Nanobody substitutions against ribosomal RNA large subunit methyltransferase H

The target was ribosomal RNA large subunit methyltransferase H from the Terrabacteria group.

Target sequence: MKIKIICVGYLKQKPLNDLIADYKKQIKDITILEIPDEKELQGMKKEGEQILNKISKDEYVIALAIEGKKMTSEAFASVLDKVTTFQTPQITFIIGGSFGLSDEVKERSNMLLSFSDFTFPHQLMRLMLIEQIYRAISILKNHPYHK

Starting nanobody, numbered sequentially along the chain: QVQLQESGGGLVQAGGSLRLSCAASERNLIIHTVGWFRQGPGKEREFAAAILAATGKTYYADSVKGRFTISRDNDKNTVYLQMNSLKPDDTAVYYCAATVYYSGGKYYDPGEYDYWGQGTQVTVSS

Co-folded model of the target and the binder:
């Protein structure tokens, strides 16, 4: 299982970076890529192009979007297991900027994922995502982290 | 391997309606795109409609736009093609097709689809 996380924007808040780094150390084969954040809505297309340039055809792409599917941690673990067993070893997650994701990024995506109907800052979503990836891996290994 | 099974074909008078179904047997593959193609007598196979599994976005050939509706049910293993206002020119074998990979926007190209059904005959009489 190879994990890539593409994030729009640079995370500057040290407490969030430290927590993300702690989870990252515990996940084998994980990469986090940051894309420059655009200030205006029209820049969302440019962000989308930069995101798509980091993705090859054979990657399974999960984009975070409020209109996406909601699921339990166990269902999420099952998705990662099925994809890496039967389709591709490379799973790529996308977290958009302040204006969300372009239509082209969503059309590229194999799945849209939603954590909640709540709106969260994208920096906090970064931490929540890596925690849920660690939890999913723990479920698949029967590690006691998930109860 | 994914096995696709079409159903709902048949004979119908011009102006009538039919609903085609496409069921996938393999539940371990997560489908990216499902398409419907058709091949009329003496014609090449042509694109009719497609739906993206992740977004629900739909695409239609100009010849069917406004008359056909592609949809996907909540179990996500069945795709429908609702065909309204049928014309004799809609007479064809209709094929369901699927891919697990993004086609780069070439949803209309049969070469971008890895899995195909056996086809179901639709005949529209005058």
């Amino acid at each position: 299982m190879k994990i890539k996380i593409i994030c729009v924007g640079y995370l500057k808040q040290k407490p969030l970076n430290d927590l993300i780094a702690d989870y990252k150390k515990q996940i084998k084969d994980i990469t986090i890529l940051e894309i420059p954040d655009e200030k205006e809505l029209q820049g969302m297309k440019k962000e989308g192009e930069q995101i798509l340039n980091k993705i090859s055809k054979d990657e399974y792409v999960i984009a975070l979007a409020i209109e996406g599917k909601k699921m339990t941690s166990e269902a999420f673990a099952s998705v990662l297991d099925k994809v890496t067993t039967f389709q591709t070893p490379q799973i790529t997650f996308i977290i958009g900027g302040s204006f969300g994701l372009s239509d082209e990024v969503k059309e590229r995506s194999n799945m849209l994922l939603s954590f909640s109907d709540f709106t969260f800052p994208h920096q906090l979503m970064r931490l929540m995502l890596i925690e849920q990836i660690y939890r999913a891996i723990s479920i698949l290994k029967n590690h006691p982290y998930h109860k | 391997q994914v096995q696709l099974q079409e159903s709902g074909g048949g004979l119908v008078q011009a102006g009538g309606s039919l609903r085609l179904s496409c069921a996938a047997s393999e539940r371990n593959l997560i489908i990216h795109t499902v398409g419907w193609f058709r091949q009329g007598p003496g014609k090449e196979r042509e694109f009719a409609a497609a739906i993206l599994a992740a977004t629900g976005k739909t695409y239609y050939a100009d010849s069917v736009k406004g008359r056909f509706t592609i949809s996907r049910d909540n179990d996500k293993n069945t795709v429908y093609l609702q065909m309204n206002s049928l014309k004799p020119d809609d007479t064809a074998v209709y094929y369901c097709a699927a891919t697990v990979y993004y086609s780069g926007g070439k949803y209309y190209d049969p070469g971008e689809y890895d899995y195909w059904g056996q086809g179901t005959q639709v005949t529209v009489s005058s």

All structures and binding outcomes here were computational estimates, and none was measured.

The first candidate, L29G + H32R + A54S + G56D, gave a large predicted loss against the starting nanobody, which served as the incumbent (the best design so far). In CDR1, L29 had rested against target Q87, while H32 had hydrogen-bonded to the backbone of target E107 and S109. In CDR2, A54 had touched target N110 and M111, and G56 had no consistent partner. The variant could not be docked reliably, and no single substitution could be blamed.

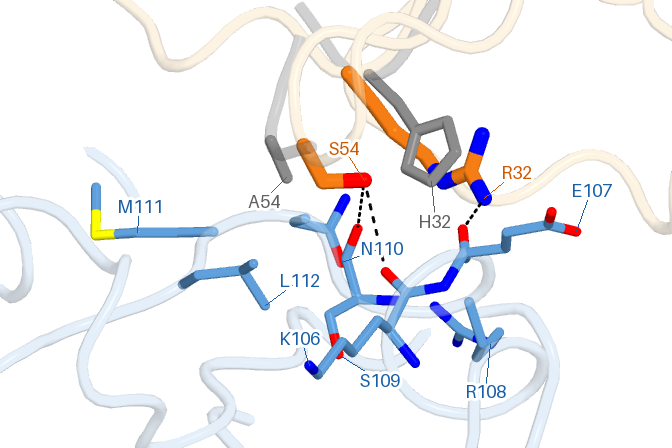
H32R and A54S beside target K106 through L112, with old side chains in gray, new ones in orange and target residues in blue. Here and below, any dashes link polar atoms that lie close in one sampled model; a bond that most other predictions lack is treated as absent in the text.

H32L alone was predicted to destabilize the complex severely. Besides its hydrogen bonds to the target backbone, the histidine had lain against target N110. Leucine has similar bulk but no side-chain hydrogen-bonding groups, and the variant found no dependable binding position. This suggested that the imidazole ring helped anchor the nanobody.

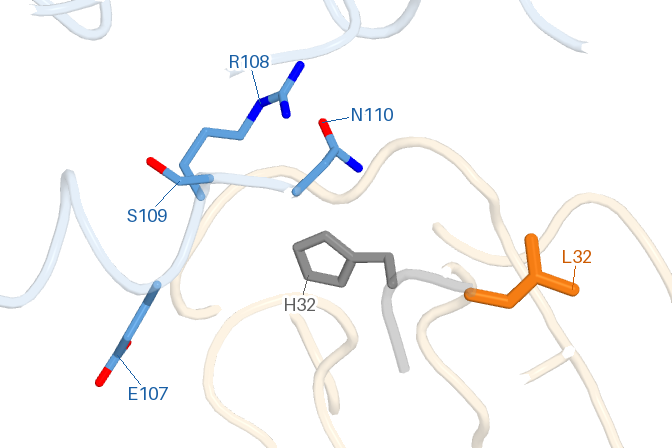
H32L with target E107, R108, S109 and N110.

R27Y + L29V + I30T + A54E brought a large predicted loss. Binder R27 had only grazed target K82, but I30 had sat against target Y60 and V83, with a backbone hydrogen bond to Q87. The docking became uncertain. Shrinking the hydrophobic residues at 29 and 30 could have hurt, as could putting a charge in the alanine's place beside target N110 and M111.

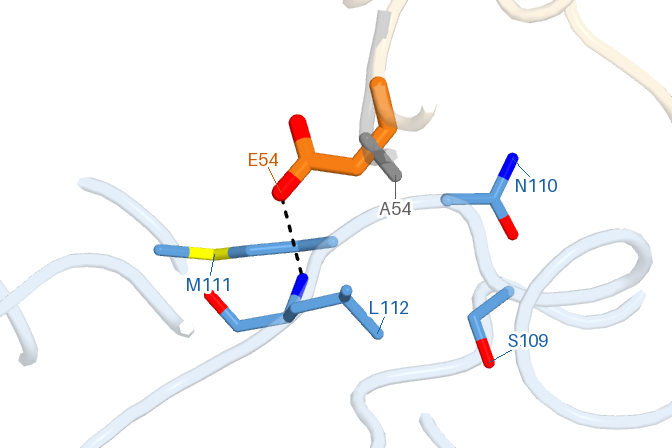
A54E with target S109, N110, M111 and L112.

With N28V + L29N + A54N + Y102G, the predicted loss was large, and no reliable arrangement emerged. Binder N28 had touched target F86, and Y102 in CDR3 had lain against target E107 and R108. Glycine removed that aromatic surface entirely, while asparagine put polar groups at two formerly nonpolar contacts. Their separate effects were unknown.

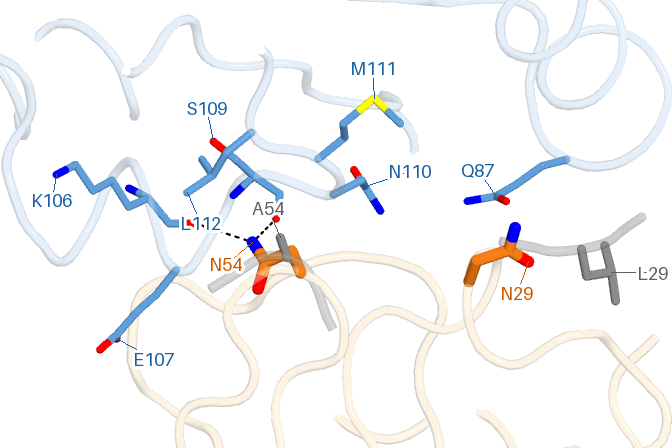
A54N and L29N with target Q87, K106, E107 and S109 through L112.

A54S by itself produced a clear predicted loss and left the docking unresolved. Serine adds just a hydroxyl to the methyl group that had met target N110 and M111. The likely reading was that this spot suited a small nonpolar side chain, consistent with the earlier candidates carrying serine, glutamate or asparagine there.

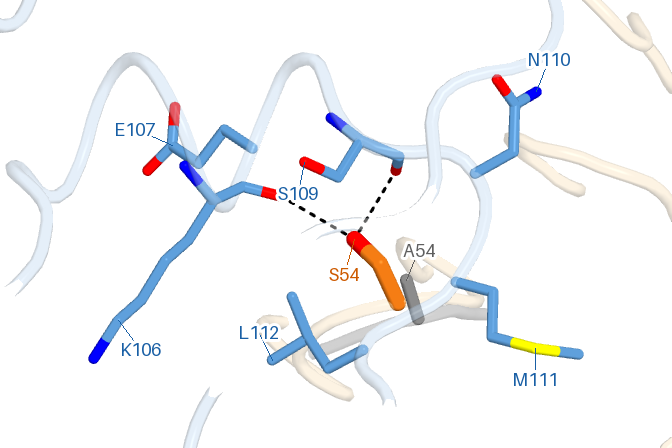
A54S with target K106, E107 and S109 through L112.

Y59S made essentially no predicted difference, and the incumbent stayed. This CDR2 tyrosine had hydrogen-bonded to target E107, whereas serine made no regular contact. Meanwhile, the backbone hydrogen bond to target Q87 passed from binder I30 to V100. The tyrosine's bond appeared dispensable, perhaps because binder K57 already offered E107 a salt bridge.

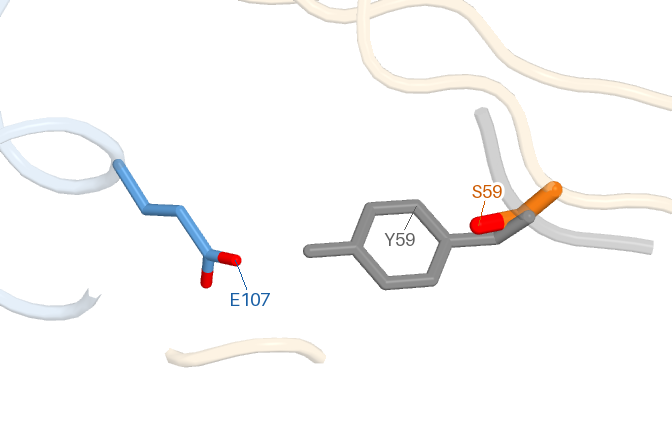
Y59S with target E107.

L29A was predicted to destabilize the complex. The leucine had leaned on target Q87, and the alanine variant could not be placed with confidence. A lone methyl group probably offered too little surface to hold this part of CDR1 against the target helix.

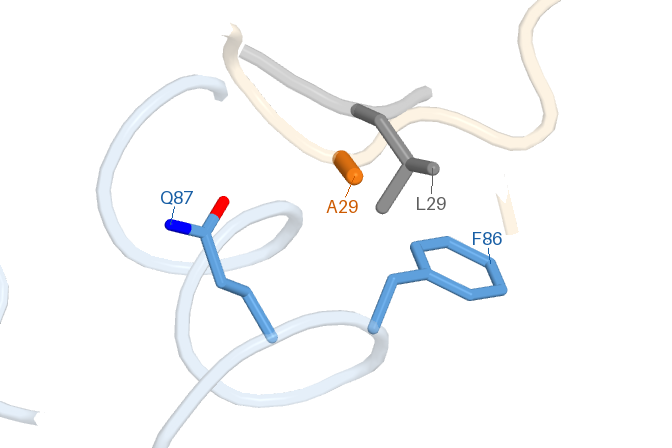
L29A with target F86 and Q87.

For N28S the result was a clear predicted gain, and it became the incumbent. Serine gave up the asparagine's contact with target F86, but the surrounding loop settled differently. Binder R27 took over against F86, while L29 gained a contact with target V79 and a backbone hydrogen bond to Y60. Binder I30 lost its contact with Y60 and its backbone bond to Q87. The benefit seemed indirect, with the smaller residue letting the leucine reach a hydrophobic patch.

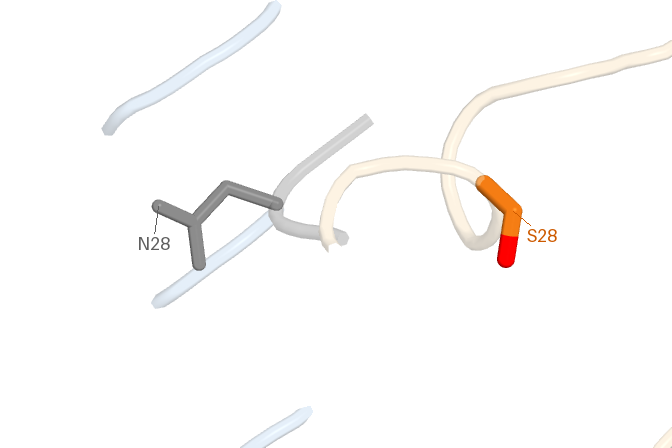
N28S, with the old binder laid onto the new pose and no target residue near enough to be drawn.

Adding A53Q + Y59S + T99S + Y102W was predicted to stabilize the complex further, and the whole set was carried into the new incumbent. Binder positions 53 and 99 had no lasting target contact before or after, and 59 lost only a marginal one with target E107. W102 lay against target E107 and R108, as the tyrosine had. Its broader ring may have covered those long side chains better, but the substitution was never tested alone and could not be given the credit.

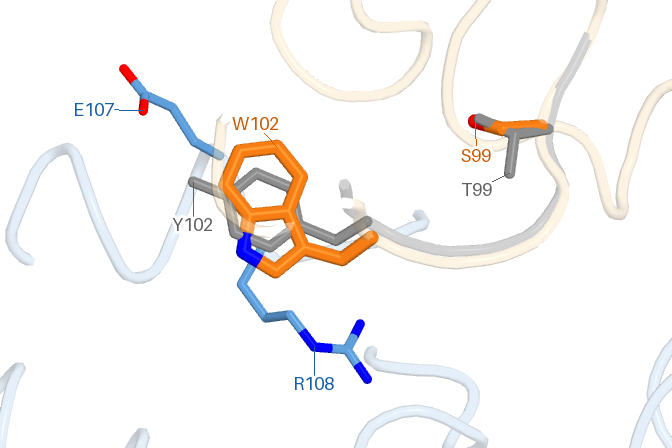
Y102W and T99S with target E107 and R108.

I30T led to a clear predicted loss. Both isoleucine and threonine touched target Q87, so the contacts did not explain the result. Threonine keeps the branched shape but is smaller and more polar, which may have made it a poorer fit there.

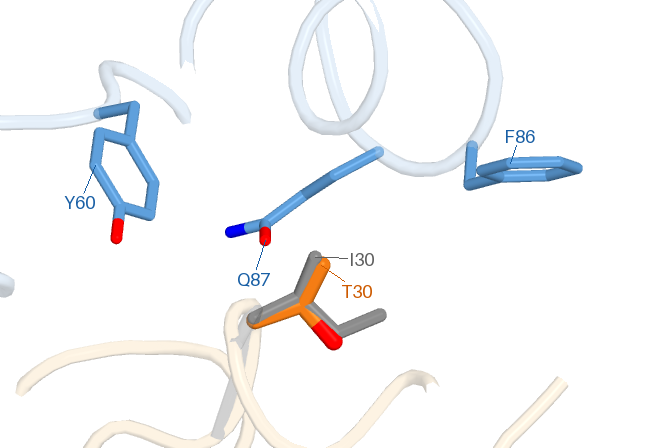
I30T with target Y60, F86 and Q87.

A large predicted loss followed L29F + H32Y + T55S + Y101M. In the incumbent, L29 nestled against target V79, K82 and V83, and H32 hydrogen-bonded to the backbone of target E107, R108 and S109. Binder T55 touched target K106, and Y101 met target K57 and D58. The variant had no trustworthy docking. Larger rings at 29 and 32 might have crowded those sites, though the other substitutions could also have contributed.

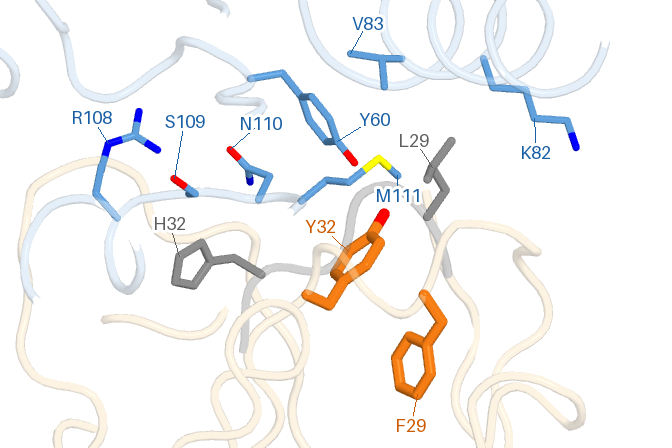
L29F and H32Y, with the variant laid onto the earlier design's pose, beside target Y60, K82, V83 and R108 through M111.

H32W + L52A + Y101R + W102F was predicted to destabilize the complex greatly, with no convincing placement on the target. Tryptophan can donate a hydrogen bond, but probably could not reproduce the histidine's fit against the target backbone. The substitutions at 52 and 102 also shrank side chains that had covered target E107, and arginine at 101 put a positive charge where tyrosine had touched target K57. Any of these could have mattered.

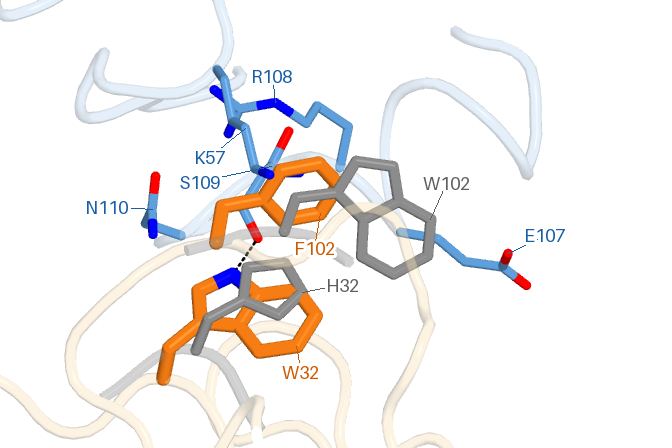
H32W and W102F with target K57 and E107 through N110.

L29Q on its own caused a large predicted loss. Glutamine kept the backbone hydrogen bond to target Y60 but lost the leucine's contacts with target V79, K82 and V83. That pointed to side-chain packing as the valuable part, since two valines and the hydrocarbon stem of a lysine suit a leucine far better than a polar amide.

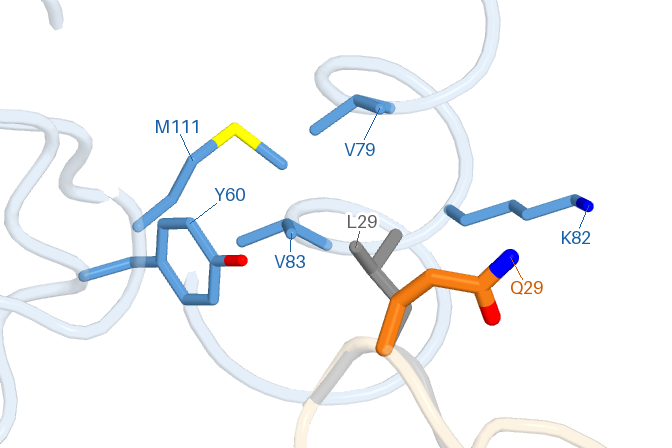
L29Q with target Y60, V79, K82, V83 and M111.

The combination L29V + I30V + T55I + Y101F came out as a large predicted loss. CDR1 slipped back toward its starting arrangement: V29 left the patch around target V79 for Q87, V30 touched target Y60 and made a backbone hydrogen bond to Q87, and binder S28 replaced R27 against target F86. Binder F101 kept the tyrosine's partners, I55 reached target E107 and L112 as well as K106, and binder E112 formed a salt bridge with target K57. These additions apparently could not make up for dislodging position 29.

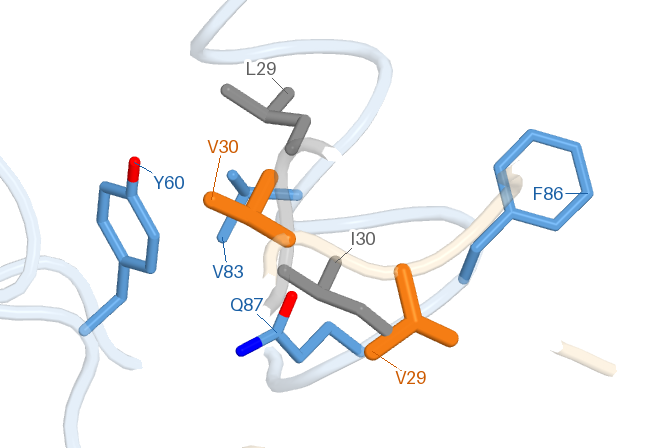
L29V and I30V, with the old binder laid onto the new pose, beside target Y60, V83, F86 and Q87.

I30V + H32L + V34I + W102Y was predicted to destabilize the complex sharply, and its docking was unreliable. It trimmed the side chains facing target Q87, E107 and R108, and enlarged binder V34, which had no regular target partner. It also removed the histidine's hydrogen bonds. Given the earlier result for H32L alone, that substitution was the leading suspect.

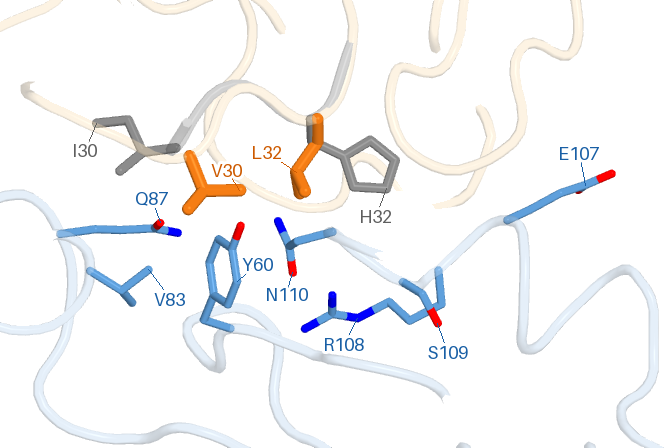
H32L and I30V, with the variant laid onto the earlier design's pose, beside target Y60, V83, Q87 and E107 through N110.

For I30F + L52G + A54S + T55S, the prediction was a large loss. Binder F30 spread across target K82, V83, F86 and Q87, but CDR2 loosened. G52 no longer reached target E107, and S55 only brushed K106 and E107. S54 kept target M111 and hydrogen-bonded to the backbone of L112, but lost N110. Weaker CDR2 packing was a plausible cause, although the phenylalanine might also have intruded on the patch used by binder L29.

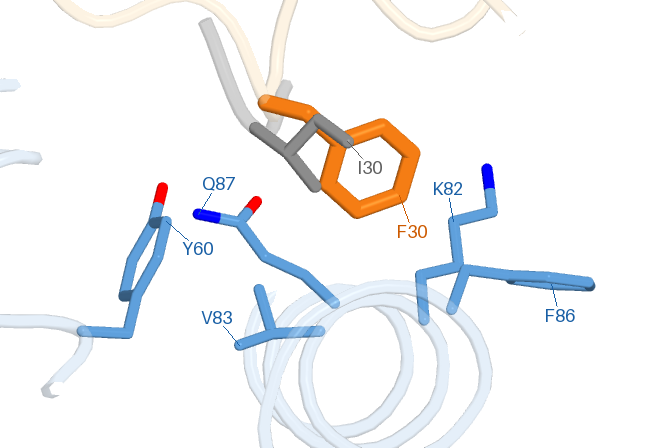
I30F with target Y60, K82, V83, F86 and Q87.

Y101S left predicted binding about level and was not kept. The tyrosine had touched target K57 and D58, while serine touched only K57. The aromatic ring therefore seemed to add little against this charged loop.

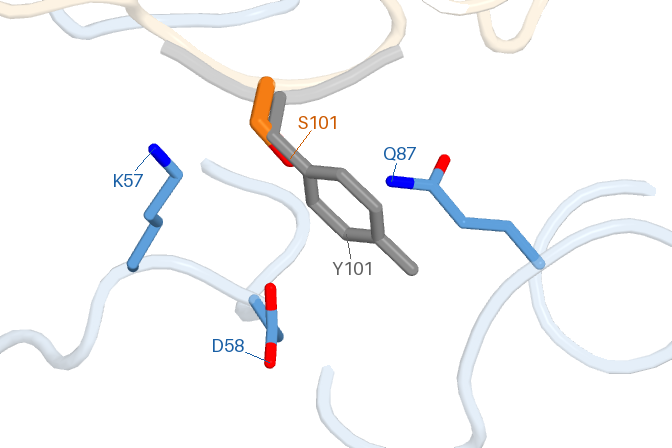
Y101S with target K57, D58 and Q87.

The best design overall carried N28S + A53Q + Y59S + T99S + Y102W. It showed a large predicted gain over the starting nanobody, with moderate confidence in the modelled interface.

Final sequence: QVQLQESGGGLVQAGGSLRLSCAASERSLIIHTVGWFRQGPGKEREFAAAILQATGKTSYADSVKGRFTISRDNDKNTVYLQMNSLKPDDTAVYYCAASVYWSGGKYYDPGEYDYWGQGTQVTVSS

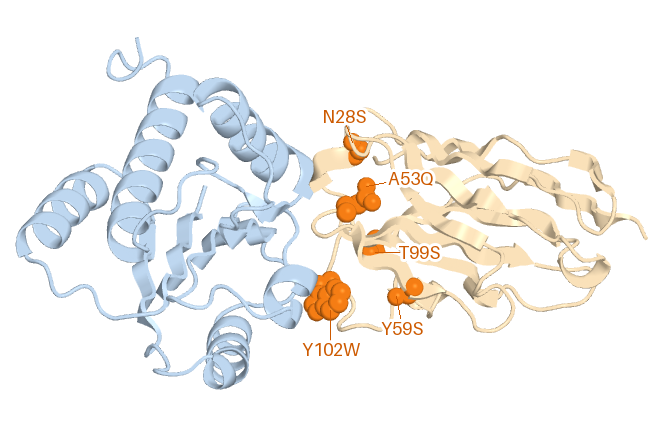
The whole final complex, with the target in pale blue, the binder in pale orange and side chains that differ from the start as orange spheres.

Taken together, the predictions favored two anchors in the binder's CDR1. One was leucine at 29, seated on target V79, K82 and V83 with its backbone bonded to Y60. The other was histidine at 32, hydrogen-bonding to the backbone of target E107 through S109. Serine at binder 28 appeared to let the leucine settle, with R27 covering target F86. Isoleucine was preferred to threonine at binder 30, against target Q87, and alanine to serine at 54, against target N110 and M111.

The favored design also surrounded target E107 with binder L52, the K57 salt bridge and W102, and set T55 against target K106, though none of these was tested singly. Binder positions 59 and 101 tolerated serine, so their aromatic rings looked optional. The predictions argued against replacing H32, shortening L29 or making it polar, and putting polar side chains at 30 or 54. New contacts elsewhere did not rescue any candidate that disturbed those positions.